# Mutations in an antibody Fv modeled against an ArsR-family regulator

The starting design, an antibody Fv, sat across helices and an adjoining loop of a bacterial ArsR-family transcriptional regulator. All structures and binding outcomes were computed, and none was tested experimentally.

Target: MEFDSAISAFSALSQETRLQALRLLVKKGPGGLSAGALAEALGVSAPTMSFHLKELANAGLVLSRKTGRSVIYAADYAGVRALVDFLLADCCQGDPRLCGPYVIKEKQETAV

Starting design, numbered sequentially along each chain: VH: QVQLQQSGADLVRPGASVKLSCTASGFDINDVSMHWVKQRPEQGLEWIGRINALLKFSKYAPKFQDKATLTADTSSNTAYLQLSSLTSEDTAVYYCGRIHEHSSWGQGTTLTVSS VL: DIVMTQSQKLMSTSVGDRVSITCKASQIVGIDLAWYQQKPGQSPKPLIYLASTRHTGVPDRFTGSGSGTDFTLTINNVQSDDLADYFCLQSLSTPFTFGAGTKLELK

Here is the predicted structure of the unmutated complex.
């Protein structure tokens, strides 16, 4: 993940509704939720929720798909993981006591 | 059939605390934000805050930040409003409800704070 | 906090009349504006959301209009059952805020 992409992702998450929306979508799993269902859960209007979901999608944090007349949003787990991996790249000088599972996972992916 | 059943009228002394309940049927409180509203006689409506039970997240109006605590019990599908350090200013009708497209409101709970 | 102003506290009308109730926001709220009806001893009844969309079961004689800061609830062909208090609510920015209400009475 490039620095500009990481800045965009953190900027998108630096807002209460967008952070809550991503957290909820992560919990719901790949099946996702409509903008209306997210709006209901988070206590905002559906137009406001749609604006925030567009911002999250533009930052690579959610995906959308059409199901009939509805648009369903889900967490982009690869995008979320890429952001976490960016923060923890070269983390902890290889010491798993500092970064735990992320140091172990990144080391396995680069080891041959 | 969406319904919100609130706890009955309560008469309490100043300085006490009270916990008002709001039981939902016809929908799961994990799927919504539950809002709480105060209405005083001859006065307008005031938004207290909202809670989402799944995220365990509450948002409060600033004037209620130190007065109100919103909680929820998913197993009983019930939202709660706790009011602390009661004064005569807390004498009001309290509503729970949903806002926006699926707006629906409980019948209200009358709280009287009297010495 | 966004202040919602309903300039008319009391409006007198007759059955069959057309009535317009206004609500003005101190800041732009877009279309995140709702209207509620409340009769004595009852909880608020939702009428309009998103400034102009009627809730299910609300008669066509209730019409919401406006955007930004200036909003109107219009009641055409007023019925005796429409005599109540009417409140606007903005739901764009927390804390959500209500207007002080407009009482619609006969004569």
């Amino acid at each position: 993940m490039e620095f500009d992409s990481a800045i965009s992702a953190f900027s998108a998450l630096s807002q209460e509704t967008r952070l809550q929306a991503l957290r909820l979508l992560v919990k719901k799993g790949p099946g996702g939720l409509s903008a209306g269902a997210l709006a209901e859960a988070l206590g905002v209007s559906a137009p406001t929720m749609s604006f925030h979901l567009k911002e999250l999608a533009n930052a690579g944090l959610v995906l959308s798909r059409k199901t009939g007349r509805s648009v369903i949003y889900a967490a982009d787990y690869a995008g979320v993981r890429a952001l976490v991996d960016f923060l923890l790249a070269d983390c902890c000088q290889g010491d798993p006591r500092l970064c735990g599972p992320y140091v172990i996972k990144e080391k396995q992916e680069t080891a041959v | 059939q969406v319904q919100l059943q609130q706890s009955g009228a309560d008469l309490v002394r100043p300085g006490a605390s009270v916990k008002l309940s709001c039981t939902a049927s016809g929908f799961d409180i994990n799927d919504v934000s539950m809002h709480w509203v105060k209405q005083r006689p001859e006065q307008g409506l005031e938004w207290i805050g909202r809670i989402n039970a799944l995220l365990k997240f509450s948002k409060y109006a600033p004037k209620f930040q130190d007065k109100a605590t919103l909680t929820a019990d998913t197993s009983s599908n019930t939202a709660y409003l706790q009011l602390s350090s009661l004064t005569s200013e807390d004498t009001a009708v309290y509503y729970c409800g949903r806002i926006h497209e699926h707006s629906s409101w409980g019948q209200g709970t009358t709280l009287t704070v009297s010495s | 906090d966004i202040v919602m102003t309903q300039s008319q506290k009391l409006m007198s009308t007759s059955v069959g009349d057309r009535v317009s109730i206004t609500c003005k926001a101190s800041q732009i709220v877009g279309i995140d504006l709702a209207w509620y009806q409340q009769k004595p001893g009852q909880s608020p009844k939702p009428l309009i959301y998103l400034a102009s969309t009627r809730h299910t079961g609300v008669p066509d004689r209730f019409t919401g209009s406006g955007s930004g800061t200036d909003f109107t609830l219009t009641i055409n062909n007023v019925q005796s059952d429409d005599l109540a208090d009417y409140f606007c609510l903005q739901s764009l920015s927390t804390p959500f805020t209500f207007g002080a209400g407009t009482k619609l009475e006969l004569k």

The heavy chain made most of the contacts. CDR-H1 hydrogen-bonded to the target backbone around A41, CDR-H2 lay along the target helix bearing E16 to K27, and CDR-H3 met target E40, V44 and S45. Light-chain D32 hydrogen-bonded to target S45 and T48, and light-chain L50 rested against target P47. Each step mutated the baseline, the best design up to that point.

## Heavy-chain D31K, R50L and K59W

The binder was altered by heavy-chain D31K, R50L and K59W, and its predicted grip loosened greatly. No reliable pose emerged. Leucine could not reproduce the arginine's hydrogen bonds to the backbone of target L42 and G43, nor tryptophan the lysine's salt bridge to target E16. Either loss may have mattered.

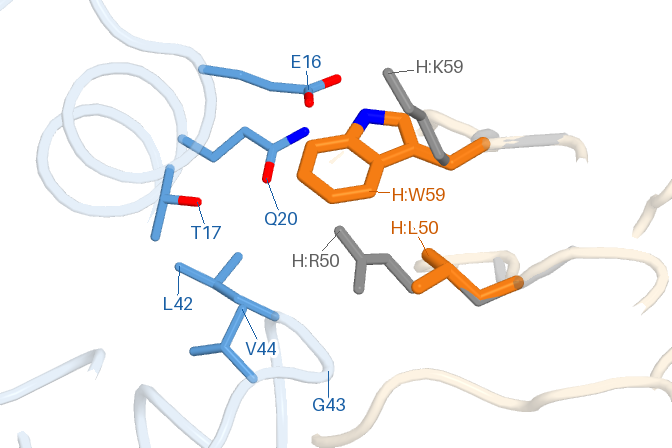
Heavy-chain K59W and R50L, overlaid on the baseline pose near target E16, L42 and G43, with old side chains gray, new ones orange and target residues blue. Each close-up shows one of several predicted models, with close polar atoms joined by dashes; the description keeps to bonds found in a majority of the models.

## Heavy-chain H35Q, N52Q and H100Q

Our model suggested that heavy-chain H35Q, N52Q and H100Q enhanced recognition of the target. Q52 kept the hydrogen bond to the target A41 backbone, Q100 still lay against target V44 and S45, and Q35 made no lasting contact. Heavy-chain R50 gained a salt bridge to target E16, while heavy-chain S33 traded some hydrogen bonding for packing against target L42. These indirect shifts may explain the gain, and the variant became the baseline.

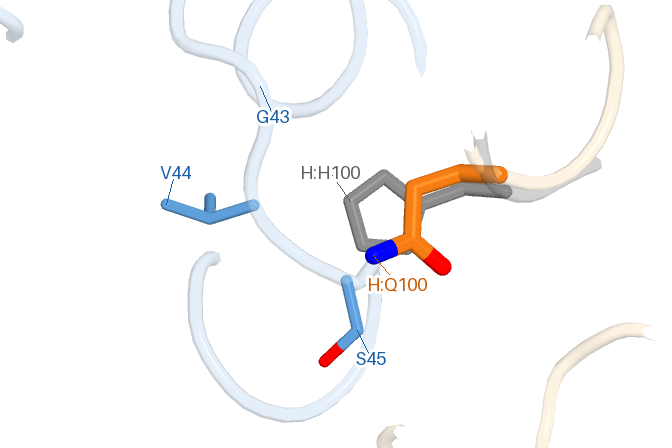
Heavy-chain H100Q beside target G43, V44 and S45.

## Heavy-chain L54A, K59Y and Q100E

After heavy-chain L54A, K59Y and Q100E, the binder was expected to bind far more loosely, and it could not be placed with confidence. Alanine shortened a side chain that had covered target L24 and K27, and glutamate brought charge next to target V44. The lysine that paired with target E16 was again removed, a plausible contributor.

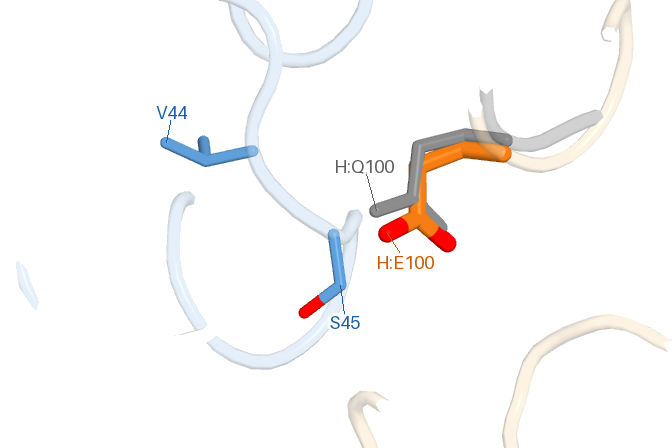
Heavy-chain Q100E near target V44 and S45.

## Heavy-chain L54D, K56V and Q100H

After heavy-chain L54D, K56V and Q100H, predicted affinity was about level with the baseline, which was retained. D54 kept leucine's packing and added a salt bridge and a hydrogen bond with target K27. H100 added a hydrogen bond to the target V44 backbone, while position 56 remained out of contact. The cost of stripping water from polar groups may have offset their new bonds.

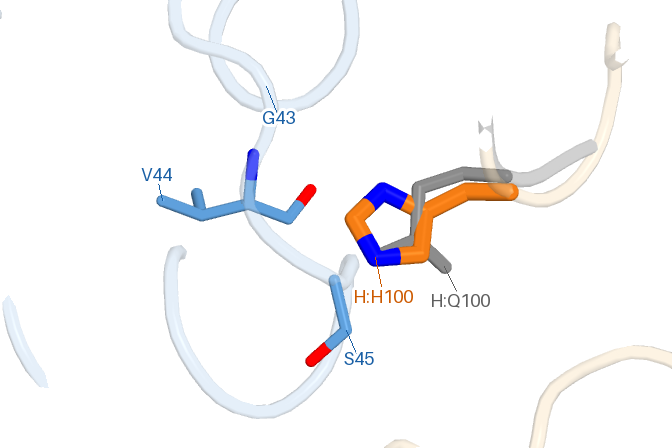
Heavy-chain Q100H beside target G43, V44 and S45.

## Heavy-chain D31W, S33E and L55E

On this prediction, heavy-chain D31W, S33E and L55E made binding much weaker, leaving no dependable pose. Positions 31 and 33 had bonded backbone to backbone with target A41, a close approach that larger side chains could obstruct. L55E also put charge where leucine had packed against target Q20, R23 and L24.

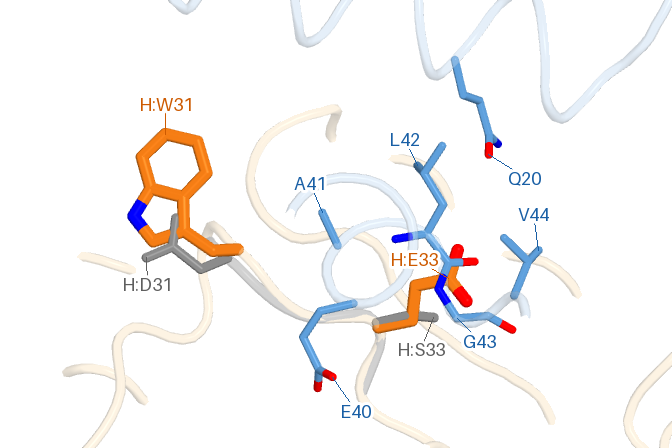
Heavy-chain D31W and S33E, overlaid on the baseline pose near target E40, A41 and L42.

## Heavy-chain Q52L and Q100Y, light-chain F96L

With heavy-chain Q52L and Q100Y and light-chain F96L, the modeled binder gripped the target worse. L52 touched target L42 but lacked the amide that had bonded to the target A41 backbone. Y100 extended its packing to target G43, which light-chain position 96 no longer grazed. Heavy-chain R50 also lost its bond to target L42. The added hydrophobic contact apparently did not compensate.

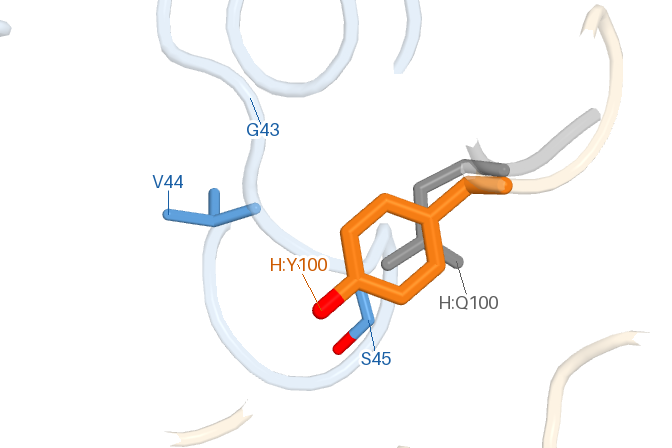
Heavy-chain Q100Y against target G43, V44 and S45.

## Heavy-chain Q52N, F57Y and H102P

Heavy-chain Q52N, F57Y and H102P sharply loosened the predicted grip. N52 still bonded to target A41, and the Y57 hydroxyl gained a hydrogen bond to target E16. However, P102 gave up histidine's contact with target E40, heavy-chain S33 lost its backbone bond to that residue, and heavy-chain R50 lost its salt bridge to target E16. Poorer engagement of both glutamates was a possible cause.

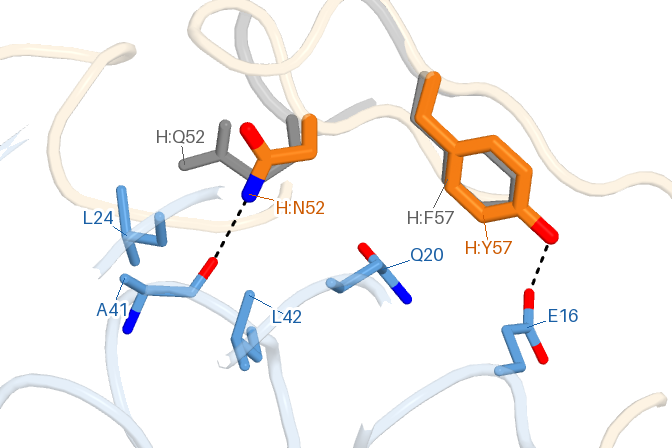
Heavy-chain F57Y and Q52N near target E16, Q20 and A41.

## Heavy-chain S33T and L54F, light-chain L50M

The model suggested that heavy-chain S33T and L54F with light-chain L50M severely hindered recognition. T33 gained hydrogen bonds along target A41 to G43 but lost the one to target E40. F54 shifted from target K27 toward A41 and L42, and M50 lay closer against target S45 and P47. Heavy-chain D31 and Q52 both lost their bonds to target A41, suggesting that the added bulk disturbed the fit.

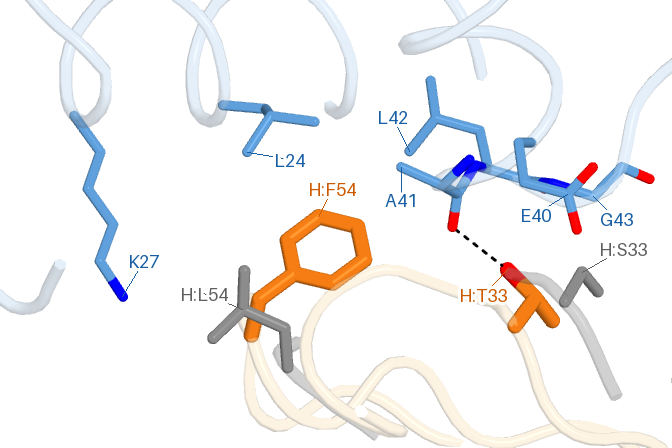
Heavy-chain S33T and L54F among target L24, K27 and E40 to G43.

## Heavy-chain R98K and H102K, light-chain I31T

After heavy-chain R98K and H102K and light-chain I31T, the binder was predicted to bind more tightly. K98 preserved the salt bridge to target E40, and K102 formed another where histidine had only packed. Light-chain position 31 had no stable contact before or after. Lysine is more consistently charged than histidine, so better charge pairing probably helped. The variant became the baseline.

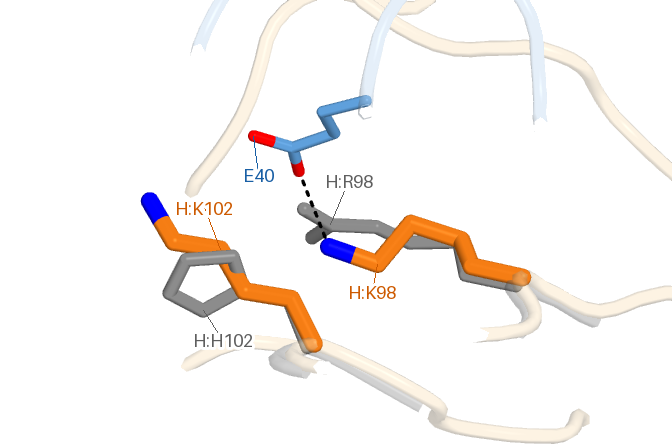
Heavy-chain H102K and R98K beside target E40.

## Heavy-chain D31S, V32A and L55T

Heavy-chain D31S, V32A and L55T brought a predicted loss in affinity relative to the baseline. S31 kept the backbone bond to target A41. A32, however, only brushed target E40, where valine had packed, and T55 held target L24 but lost Q20 and R23. The smaller side chains seemed to leave the interface underfilled.

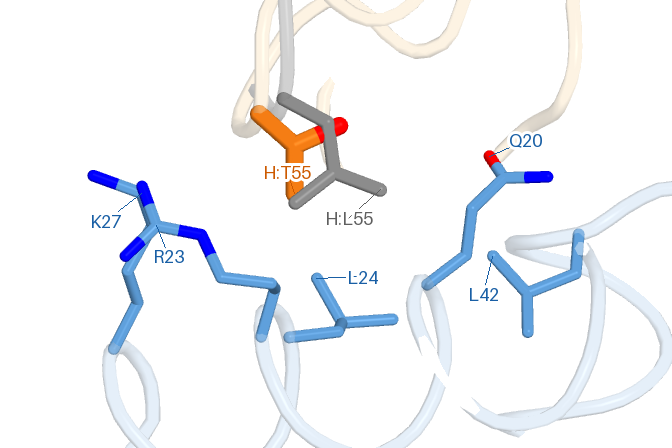
Heavy-chain L55T near target Q20, R23 and L24.

## Heavy-chain Q52M, I99Q and K102Y

In the prediction, heavy-chain Q52M, I99Q and K102Y made binding far weaker, and no trustworthy pose was found. Methionine could not replace the amide's bond to target A41, and tyrosine lacked the charge to pair with target E40. These losses were likelier causes than the change to I99, which had scarcely reached target G43.

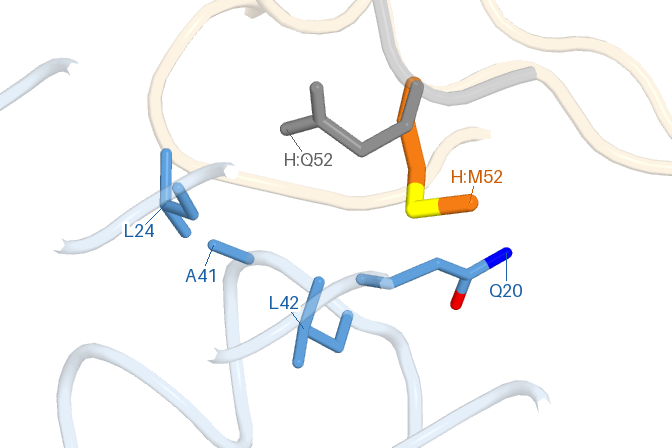
Heavy-chain Q52M near target Q20, L24, A41 and L42.

## Heavy-chain L54F, K98R and I99L

With heavy-chain L54F, K98R and I99L, the modeled grip was much worse. R98 kept the salt bridge to target E40, and L99 made no stable contact. F54 packed against target L24 but exchanged packing on K27 for a backbone hydrogen bond. As in the earlier L54F variant, heavy-chain Q52 switched from target A41 to Q20, which implicated the ring without isolating its effect.

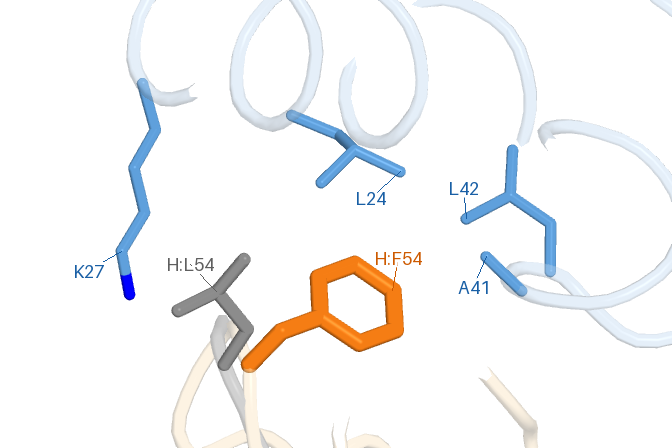
Heavy-chain L54F near target L24, K27, A41 and L42.

## Heavy-chain S58A and S103P, light-chain P95V

Heavy-chain S58A and S103P with light-chain P95V tightened the predicted grip, giving a new baseline. None of these positions held the target before or after. Heavy-chain Q100 gained packing and a hydrogen bond at target G43, and light-chain T94 reached target E16, although heavy-chain R50 and K102 each lost a contact. Altered loop shape was a possible explanation.

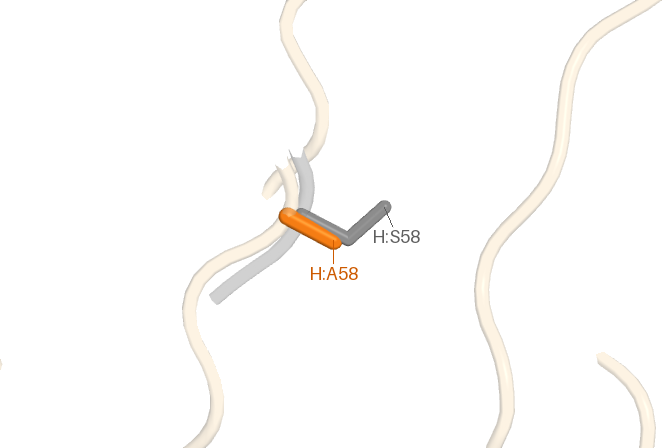
Heavy-chain S58A, with no target residue close enough to be drawn.

## Heavy-chain S33Y, light-chain D32Q and T94Y

The model suggested that heavy-chain S33Y with light-chain D32Q and T94Y greatly hindered recognition, yielding no credible pose. Tyrosines may have crowded the sites where serine met target E40 to L42 and threonine met target E16. D32Q also replaced the carboxylate that had bonded to target S45 and T48.

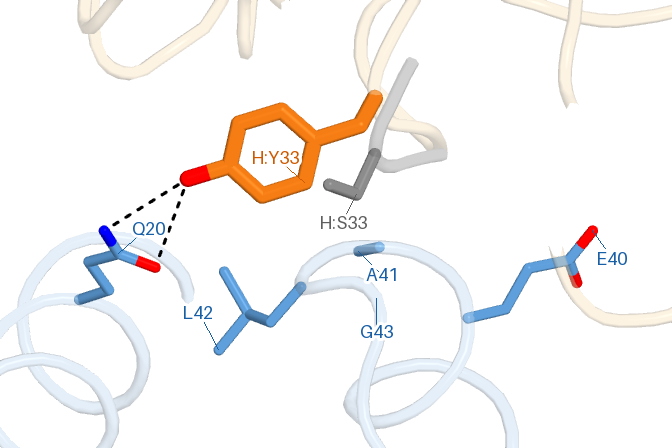
Heavy-chain S33Y near target E40 to G43.

## Heavy-chain D31M and F57K, light-chain L50P

After heavy-chain D31M and F57K and light-chain L50P, the binder was predicted to bind much more loosely, and its placement was uncertain. M31 added bulk near target A41, K57 removed the ring covering target E16 and Q20, and P50 may have distorted the loop facing target P47. Their effects could not be separated.

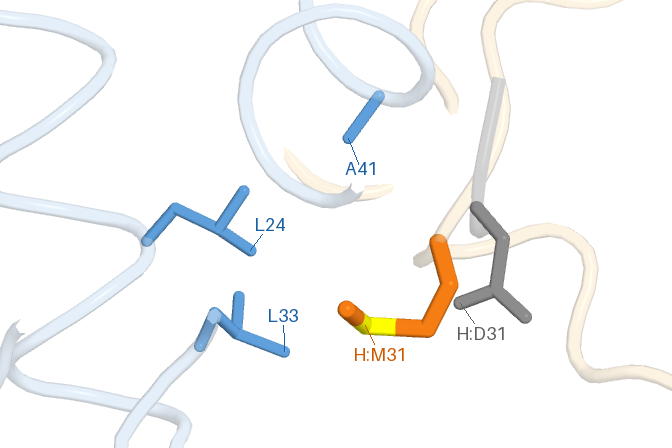
Heavy-chain D31M near target L24, L33 and A41.

## The resulting design and the target's preferences

The best design combined heavy-chain H35Q, N52Q, S58A, R98K, H100Q, H102K and S103P with light-chain I31T and P95V. It had a confidently modeled interface and was predicted to bind far better than the start.

Final design: VH: QVQLQQSGADLVRPGASVKLSCTASGFDINDVSMQWVKQRPEQGLEWIGRIQALLKFAKYAPKFQDKATLTADTSSNTAYLQLSSLTSEDTAVYYCGKIQEKPSWGQGTTLTVSS VL: DIVMTQSQKLMSTSVGDRVSITCKASQIVGTDLAWYQQKPGQSPKPLIYLASTRHTGVPDRFTGSGSGTDFTLTINNVQSDDLADYFCLQSLSTVFTFGAGTKLELK

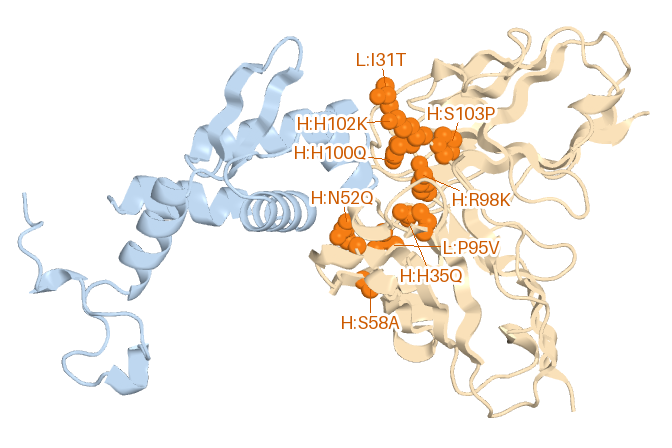
The final complex, with the target pale blue, the binder pale orange and side chains differing from the start as orange spheres.

Although mutations were only evaluated in groups, the predictions favored positive charge at both target glutamates: heavy-chain R50 and K59 for E16, and heavy-chain K98 and K102 near E40. Along the target backbone from E40 to G43, they favored a small serine at heavy-chain 33 and glutamines at heavy-chain 52 and 100. Heavy-chain V32, L54, L55 and F57 supplied packing, with aspartate apparently tolerated at 54. Light-chain D32 and L50 held the target stretch from S45 to T48.

The predictions disfavored variants with bulkier residues at heavy-chain 31, 33 or 54, hydrophobic residues at heavy-chain 52, smaller residues at heavy-chain 32 and 55, or the loss of positive charge facing either glutamate.